# Reading a minibinder interface on limonene-1,2-epoxide hydrolase

The surface this binder covers is a patchwork of helix and loop, mostly small or hydrophobic residues with a few charges around them. It belongs to a limonene-1,2-epoxide hydrolase from Hyphomicrobiales, and the 70-residue minibinder meets it with three strands, a loop and a helix.

Target sequence: MPSKKYSAYEGAEPYFELVRRALGDLVDGEHFFDIAADDIAYEVRYDLGWPRVVRGRADLMGQFGGYVGSIRIRSADKLIVNRADNGRVVVIEYEVHGTILATGAKYENRFCSIIELENRKITHWRDYMDSHAAWNALTASIA

Starting binder sequence: MKEKFDPKVRREVNRKLKRRYGMSLDDLTPERYKTQAIEYENDQGEPRVQLVAVDRDTGKLIIVFLPLPN

Structure prediction before any mutation:
């Protein structure tokens, strides 16, 4: 059940729940933003003109605020979790199934995220995806 | 094509274009970019704008999202 504190981000709740499931007992916090360290470094490793690194929880929340205003995640699945370095590094693969709100276009993507944990919080996140799939979905209305 | 925005929206689009891409709407010329702006409502019924521009030479994507004023 999403908290009222983060209700503005409801459009990404399937992603947040997938991450909570992937990290399980390695982290403390009820919501993705509570699990994120204050000084989290969130790296975007694909070229769609977004900032290469977002630093800090507040700026990360701003990034997701933009995201959910444009894309609704209907579901996230196909989770594969690999733990390394005694649980200090977690690599996850997953799929995202969403909708581009401006056009109704279907958005389907596959991700690999490399997550570093310290003191039961996420301190680093490196995000990879099929950027061609995102490009196609976002440009479908331009023909 | 960007002249359909009211002045407040245009100012917001330009601010986001500058911050993310170092650009303005004037830089999105039709000779270089195929550009579309779409007004819509998100799942909470709030008005939004999506601006999408594709560089005709490189295929690179420029995208801006913002709320519309009432």
């Amino acid at each position: 059940m999403p908290s009222k504190k983060y209700s503005a981000y409801e459009g990404a709740e399937p992603y947040f729940e997938l991450v909570r499931r992937a990290l399980g007992d390695l982290v403390d916090g009820e919501h993705f933003f509570d699990i994120a360290a204050d000084d989290i470094a969130y790296e975007v490793r694909y070229d769609l003109g977004w900032p290469r690194v977002v630093r800090g929880r507040a700026d990360l929340m701003g990034q997701f605020g933009g995201y959910v205003g444009s894309i609704r995640i209907r579901s996230a699945d196909k989770l594969i979790v690999n733990r390394a370095d005694n649980g200090r590094v977690v690599v996850i693969e997953y799929e995202v199934h969403g909708t581009i709100l401006a056009t109704g276009a279907k958005y389907e993507n596959r991700f690999c995220s490399i997550i570093e944990l310290e003191n039961r919080k996420i301190t680093h996140w490196r995000d990879y995806m099929d950027s061609h799939a995102a490009w196609n979905a976002l440009t479908a209305s331009i023909a | 094509m960007k002249e359909k925005f009211d002045p407040k929206v245009r100012r917001e689009v330009n601010r986001k274009l500058k911050r993310r891409y170092g650009m303005s709407l004037d830089d999105l010329t039709p000779e270089r970019y195929k550009t579309q702006a779409i007004e819509y409502e998100n799942d909470q019924g709030e008005p939004r704008v999506q601006l999408v521009a594709v560089d005709r030479d490189t295929g690179k994507l420029i995208i801006v999202f913002l709320p519309l004023p009432n």

Every structure and binding verdict here is a computed prediction, untested by experiment. All mutations are in the binder, and each design is built from and compared with the incumbent, the best design so far.

## Design 1

Q: Does predicted binding rise after Y40V/R48H?

A: No, it falls sharply, and the binder cannot be placed with confidence. In the incumbent, Y40 on strand 1 hydrogen-bonds to the backbone of target G69 and rests against target L101 and A102. Valine lacks both the hydroxyl and the reach. Binder R48, on strand 2, only grazes target G69, so losing the tyrosine is the likelier cause, though the pairing leaves this unproven.

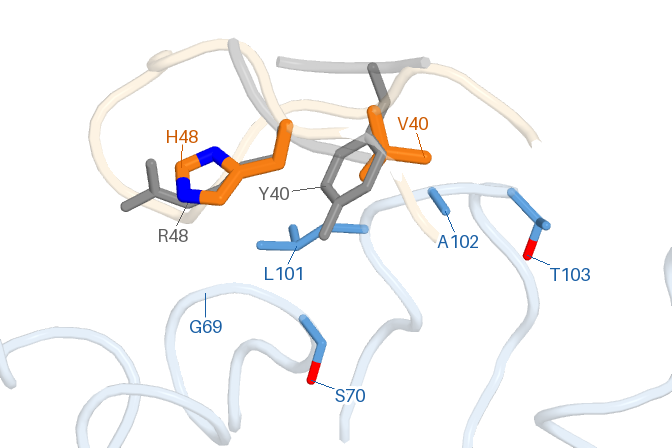
Y40V/R48H overlaid on the earlier pose near target G69, L101 and A102, with old side chains gray, new ones orange and target residues blue. Only one of the repeated predictions is pictured each time, with dashes for its possible hydrogen bonds; the description keeps to bonds found in a majority of the models.

## Design 2

Q: Where is R48Y/F65L predicted to land relative to the incumbent?

A: Far below it, with no reliable pose. Binder F65, on strand 3, lies against target S70. Leucine keeps the hydrophobic character but gives up the flat ring, while tyrosine at binder position 48 adds rigid bulk near target G69. Either could spoil the fit.

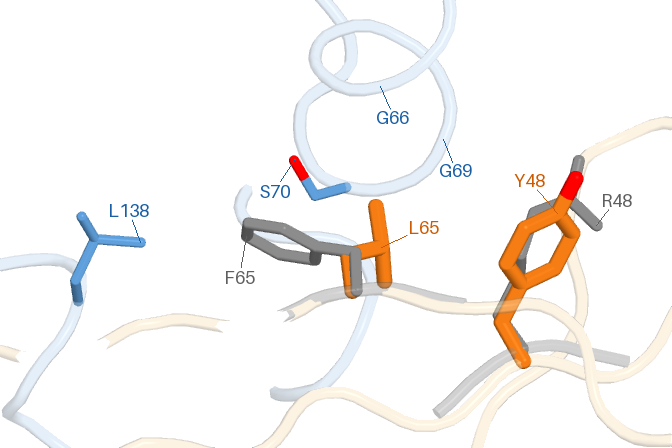
R48Y/F65L superimposed on the earlier pose beside target G66, G69 and S70.

## Design 3

Q: Is predicted binding with Q50R tighter, looser or the same?

A: Much looser, and the model finds no convincing placement. Binder Q50, on strand 2, sits against target A102. Arginine is longer and charged, which probably suits the small nonpolar alanine surface poorly.

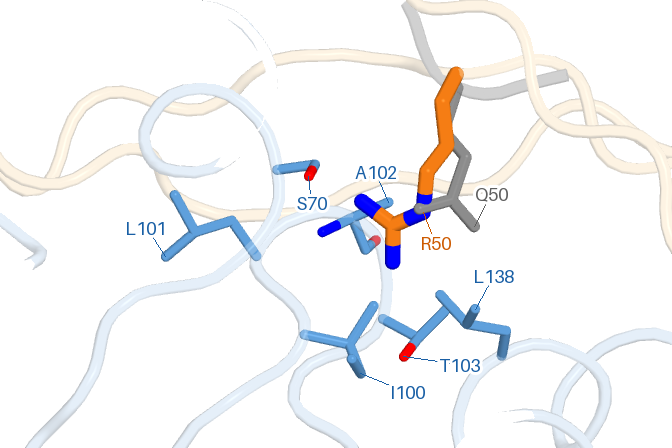
Q50R overlaid on the earlier pose near target L101, A102 and T103.

## Design 4

Q: True or false: K34I/D43A changes predicted binding very little.

A: False; it deteriorates greatly, leaving the pose uncertain. Binder K34, on strand 1, lies against target I142 and hydrogen-bonds to its backbone, while the binder's loop residue D43 forms a salt bridge with target R72. Neither new side chain can make these polar interactions, and the two effects cannot be separated.

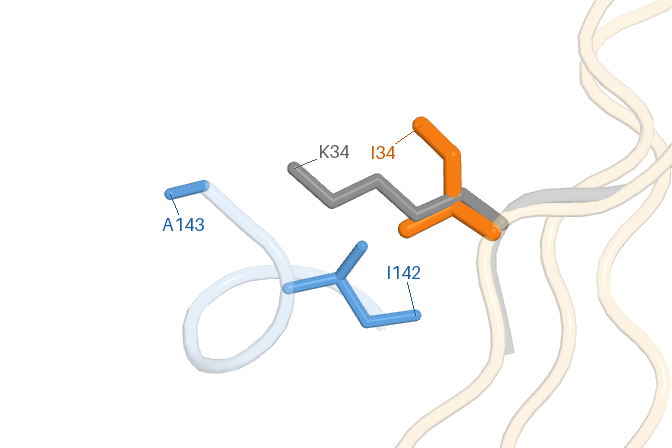
K34I superimposed on the earlier pose beside target I142 and A143.

## Design 5

Q: Does K34I/F65S raise predicted binding?

A: No, it drops steeply, and no dependable pose emerges. Binder D43 is intact this time, but the lysine beside target I142 is again replaced, and serine leaves little to cover target S70. K34I is common to this loss and the previous one, yet its partner could be responsible each time.

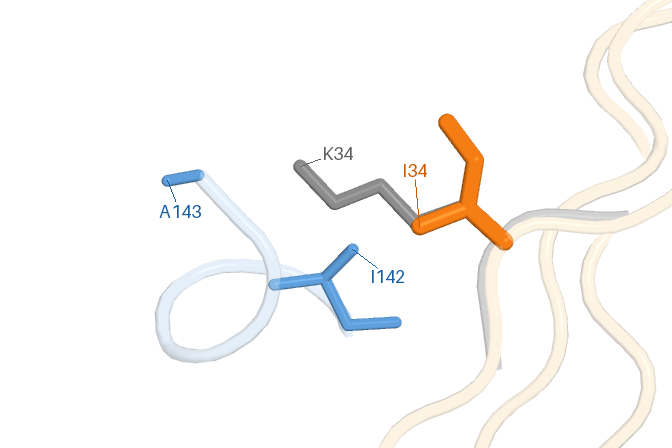
K34I laid over the earlier pose near target I142 and A143.

## Design 6

Q: Where do the predictions place L51V against the incumbent?

A: Far below it, without a trustworthy pose. Binder L51, on strand 2, makes no consistent contact with the target, so the contacts do not explain the drop. An indirect effect on the binder's own packing is possible.

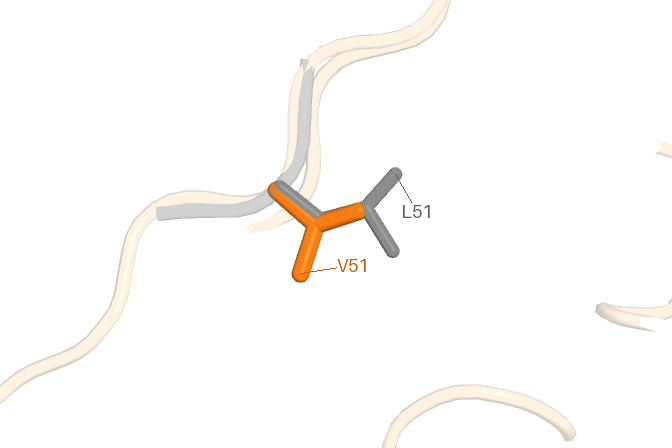
L51V overlaid on the earlier pose, with no target residue close enough to draw.

## Design 7

Q: What is the predicted verdict on R20V: tighter, looser or the same?

A: Looser, and the binder's placement becomes uncertain. From helix 1, binder R20 lies along target P51 and hydrogen-bonds to target Q63. Valine is short and has no polar tip, so the helix probably loses some of its hold.

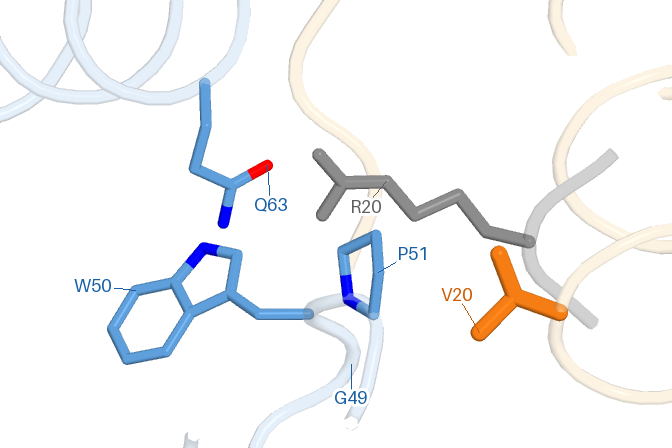
R20V beside target G49, P51 and Q63.

## Design 8

Q: True or false: Y21A/V52T makes little difference to predicted binding.

A: True. Alanine on the binder's helix gives up the tyrosine's contact with target G49, while threonine on strand 2, shaped much like valine, still meets target I142. Elsewhere, binder Q36 gains a hydrogen bond to the backbone of target S141, binder L61 reaches target T139, and binder K34 loses its hydrogen bond to target I142. These shifts may offset one another. Neither mutation is carried forward.

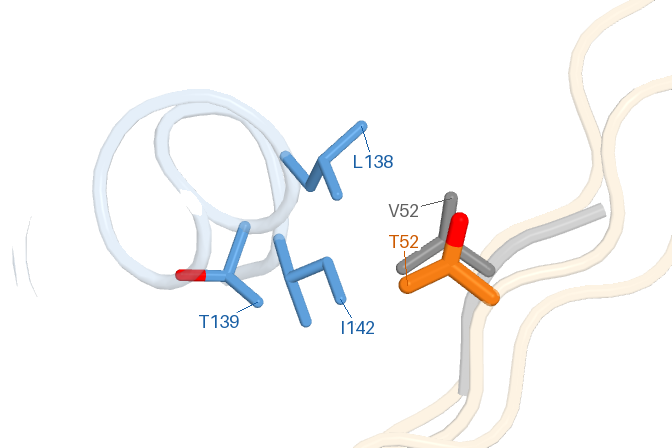
V52T beside target L138, T139 and I142.

## Design 9

Q: Is binding predicted to rise after Q50I?

A: No, it falls a long way, and the pose is unresolved. Isoleucine might seem a natural partner for target A102, but it branches close to the backbone and is shorter than glutamine. Together with Q50R, this suggests that shape matters here as well as charge.

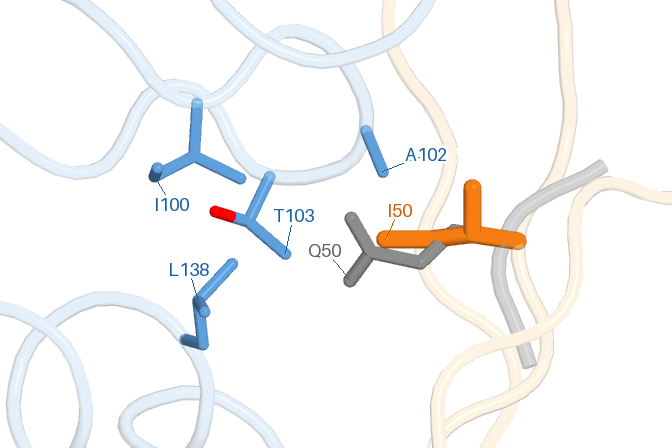
Q50I superimposed on the earlier pose near target I100, A102 and T103.

## Design 10

Q: Where does R48S land in predicted binding relative to the incumbent?

A: Above it. The binder's arginine only brushes target G69, and serine makes no lasting target contact. Binder Q36 picks up a hydrogen bond to the backbone of target S141, while binder K34 loses its bond to target I142. The same exchange brings no net gain in design 8, so the benefit may instead come from removing a large, charged side chain that contributes little. This design becomes the incumbent.

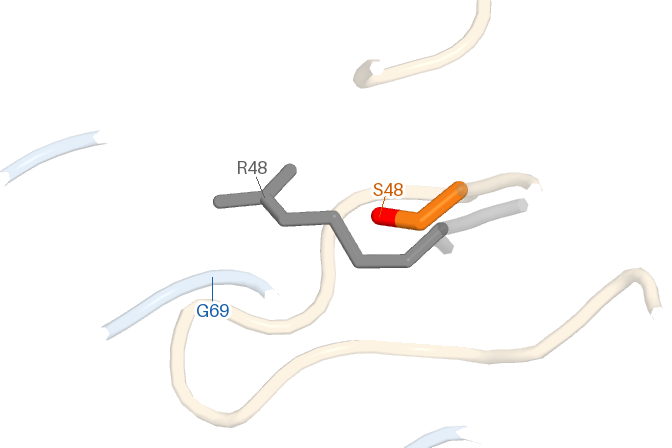
R48S near target G69.

## Design 11

Q: Is Y40L/F65W expected to bind more tightly, more loosely or the same?

A: Much more loosely, with no credible pose. Leucine cannot reproduce the hydrogen bond from binder Y40 to target G69, and tryptophan needs more room than phenylalanine beside target S70. Both aromatic contacts change together, so neither mutation can be singled out.

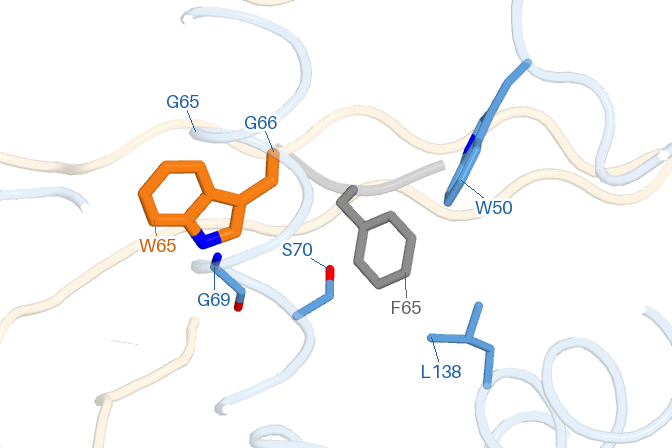
F65W among target W50, G66, G69, S70 and L138.

## Design 12

Q: True or false: predicted binding barely moves with K34I/Q36W.

A: False; it worsens greatly, and the model cannot settle on a pose. On strand 1, binder Q36 hydrogen-bonds to the side chain and backbone of target S141, and both it and binder K34 touch target I142. A bulky ring and a branched hydrocarbon probably fit this partly polar loop less well than the flexible originals.

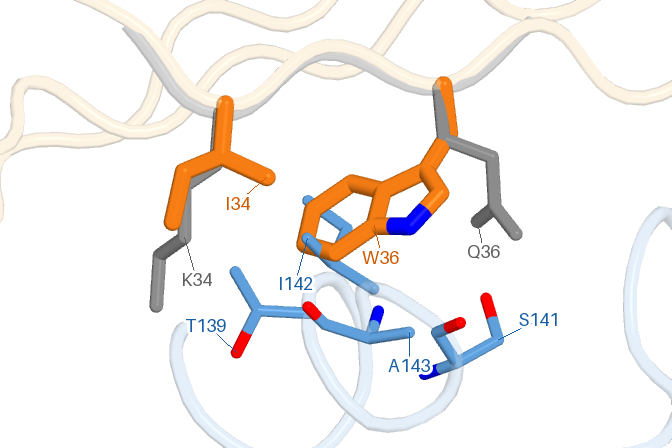
K34I/Q36W overlaid on the earlier pose near target S141, I142 and A143.

## Design 13

Q: Does predicted binding rise after Q36K/Q50M?

A: Yes, it rises. Binder K36 gives up the hydrogen bond to the side chain of target S141, but keeps the backbone bond and the contact with target S141 and I142. Binder M50 stays against target A102, and binder L61 gains contact with target L48. Methionine is neutral and flexible like glutamine but more hydrophobic, which may explain why it is accommodated where arginine and isoleucine are not. The credit belongs to the pair, and both mutations join the incumbent.

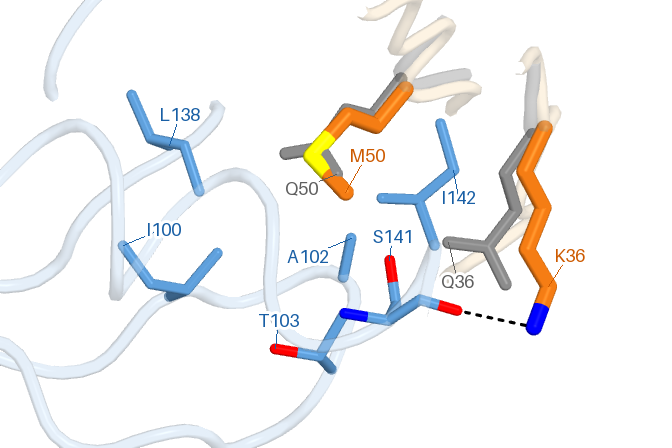
Q36K/Q50M beside target A102, S141 and I142.

## Design 14

Q: Where is K34E/F65V predicted to stand against the incumbent?

A: Far below it, and its placement is unreliable. Glutamate reverses the binder's charge beside target I142, while valine removes the ring covering target S70. Both positions recur in large losses, but neither is changed alone.

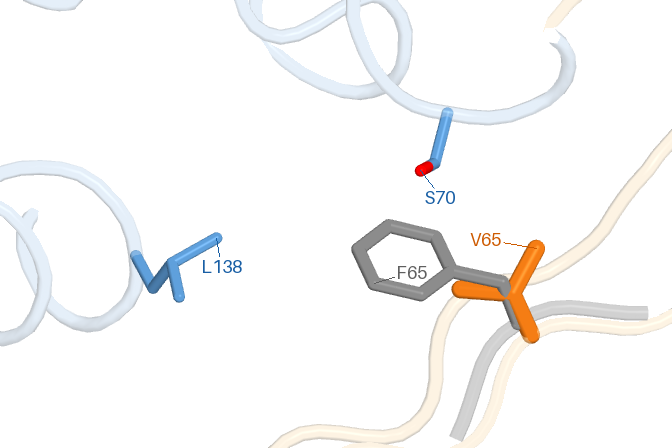
F65V laid over the earlier pose near target S70 and L138.

## Design 15

Q: Does I63G make predicted binding tighter, looser or the same?

A: Far looser, with no well-defined pose. Binder I63, on strand 3, makes a hydrophobic contact with target L138. Glycine removes the side chain entirely and tends to destabilize strands, so both the contact and its supporting structure probably suffer.

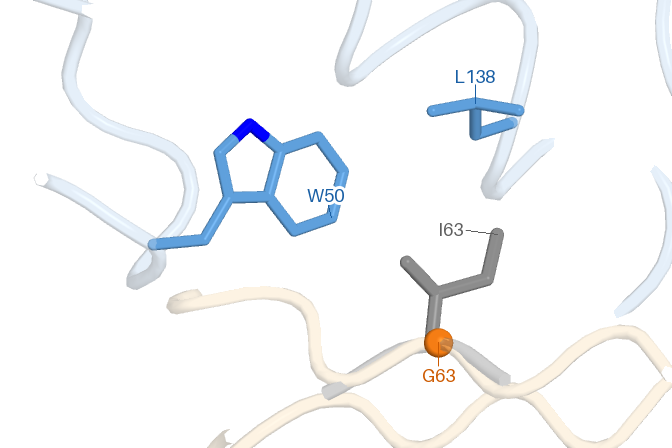
I63G superimposed on the earlier pose beside target W50 and L138.

## Design 16

Q: True or false: I63F/F65Y leaves predicted binding nearly unchanged.

A: False; it deteriorates sharply, and confidence in the pose is lost. Phenylalanine adds bulk where binder I63 meets target L138, and tyrosine adds a hydroxyl where binder F65 meets target S70. Crowding is a plausible cause, though either mutation could be responsible.

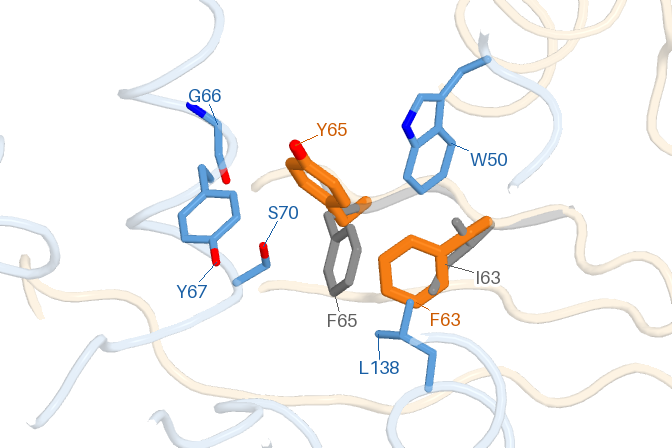
I63F/F65Y overlaid on the earlier pose near target W50, S70 and L138.

## Design 17

Q: Does S48M/L51V raise predicted binding?

A: Yes, it rises. Binder M48 lightly touches target G69, binder V51 has no consistent target contact, and binder L61 loses its contact with target L48. These changes do not explain the gain. L51V alone is very costly in design 6, so its effect appears to depend on the surrounding sequence, which now differs at binder positions 36, 48 and 50. Both mutations are carried into the new incumbent.

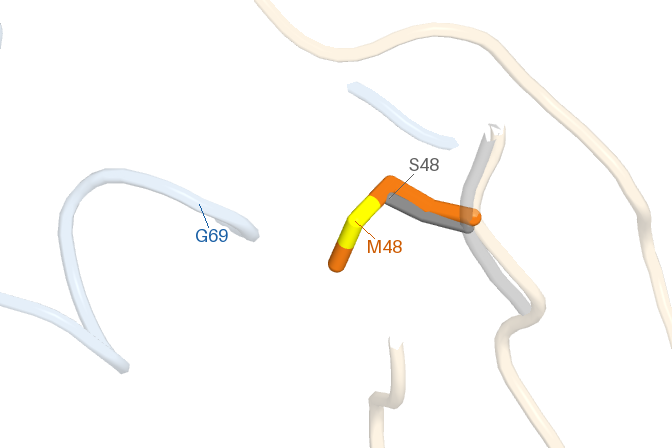
S48M near target G69.

## Design 18

Q: Where do the predictions put I38L relative to the incumbent?

A: Below it. Binder I38, on strand 1, sits firmly against target A102, whereas leucine only skims target A102, T103 and S141. Moving the side chain's branch point apparently trades a snug contact for glancing ones. The isoleucine stays.

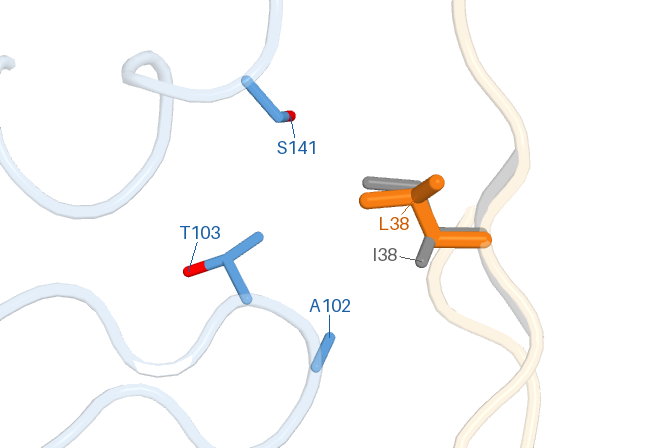
I38L beside target A102, T103 and S141.

## What this target wants from a binder

Design 17 is the best overall, differing from the start by Q36K/R48M/Q50M/L51V. Its predicted binding is far better than the starting design's, and its interface is modelled with confidence.

Final binder sequence: MKEKFDPKVRREVNRKLKRRYGMSLDDLTPERYKTKAIEYENDQGEPMVMVVAVDRDTGKLIIVFLPLPN

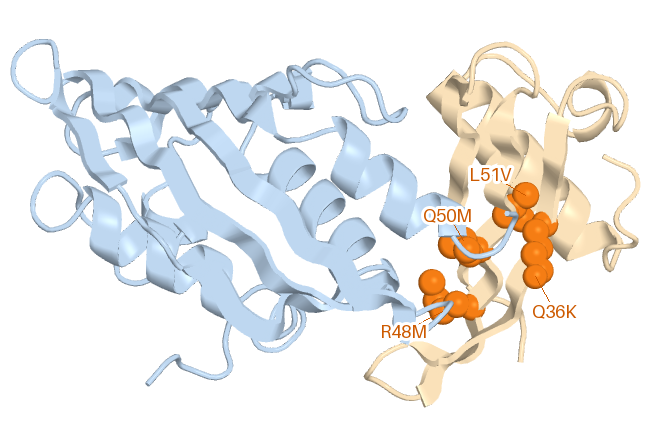
The whole final complex, with the target pale blue, the binder pale orange and side chains that differ from the start as orange spheres.

The predictions favor closely fitted hydrophobic side chains on the binder's strands. Target A102 is best served by isoleucine at binder position 38 and a neutral, flexible residue such as methionine at 50. Target L138 is covered by binder L61 and I63, while binder V52 and V54 meet target I142.

Polar interactions surround this packing. Binder K36 hydrogen-bonds to the backbone of target S141, binder Y40 to that of target G69, and binder D43 pairs with target R72. The predictions favor retaining binder K34, Y40, D43 and F65, although the evidence comes only from paired mutations. They also prefer arginine to valine at binder position 20, which ends up against target G49. At binder position 48, on the edge of the interface, serine or methionine appears in better designs than arginine does.

The clearest changes to avoid, according to the predictions, are arginine or isoleucine at binder position 50, glycine at 63 and leucine at 38. Binder position 51 calls for caution, since valine there appears in both a large predicted loss and the best design.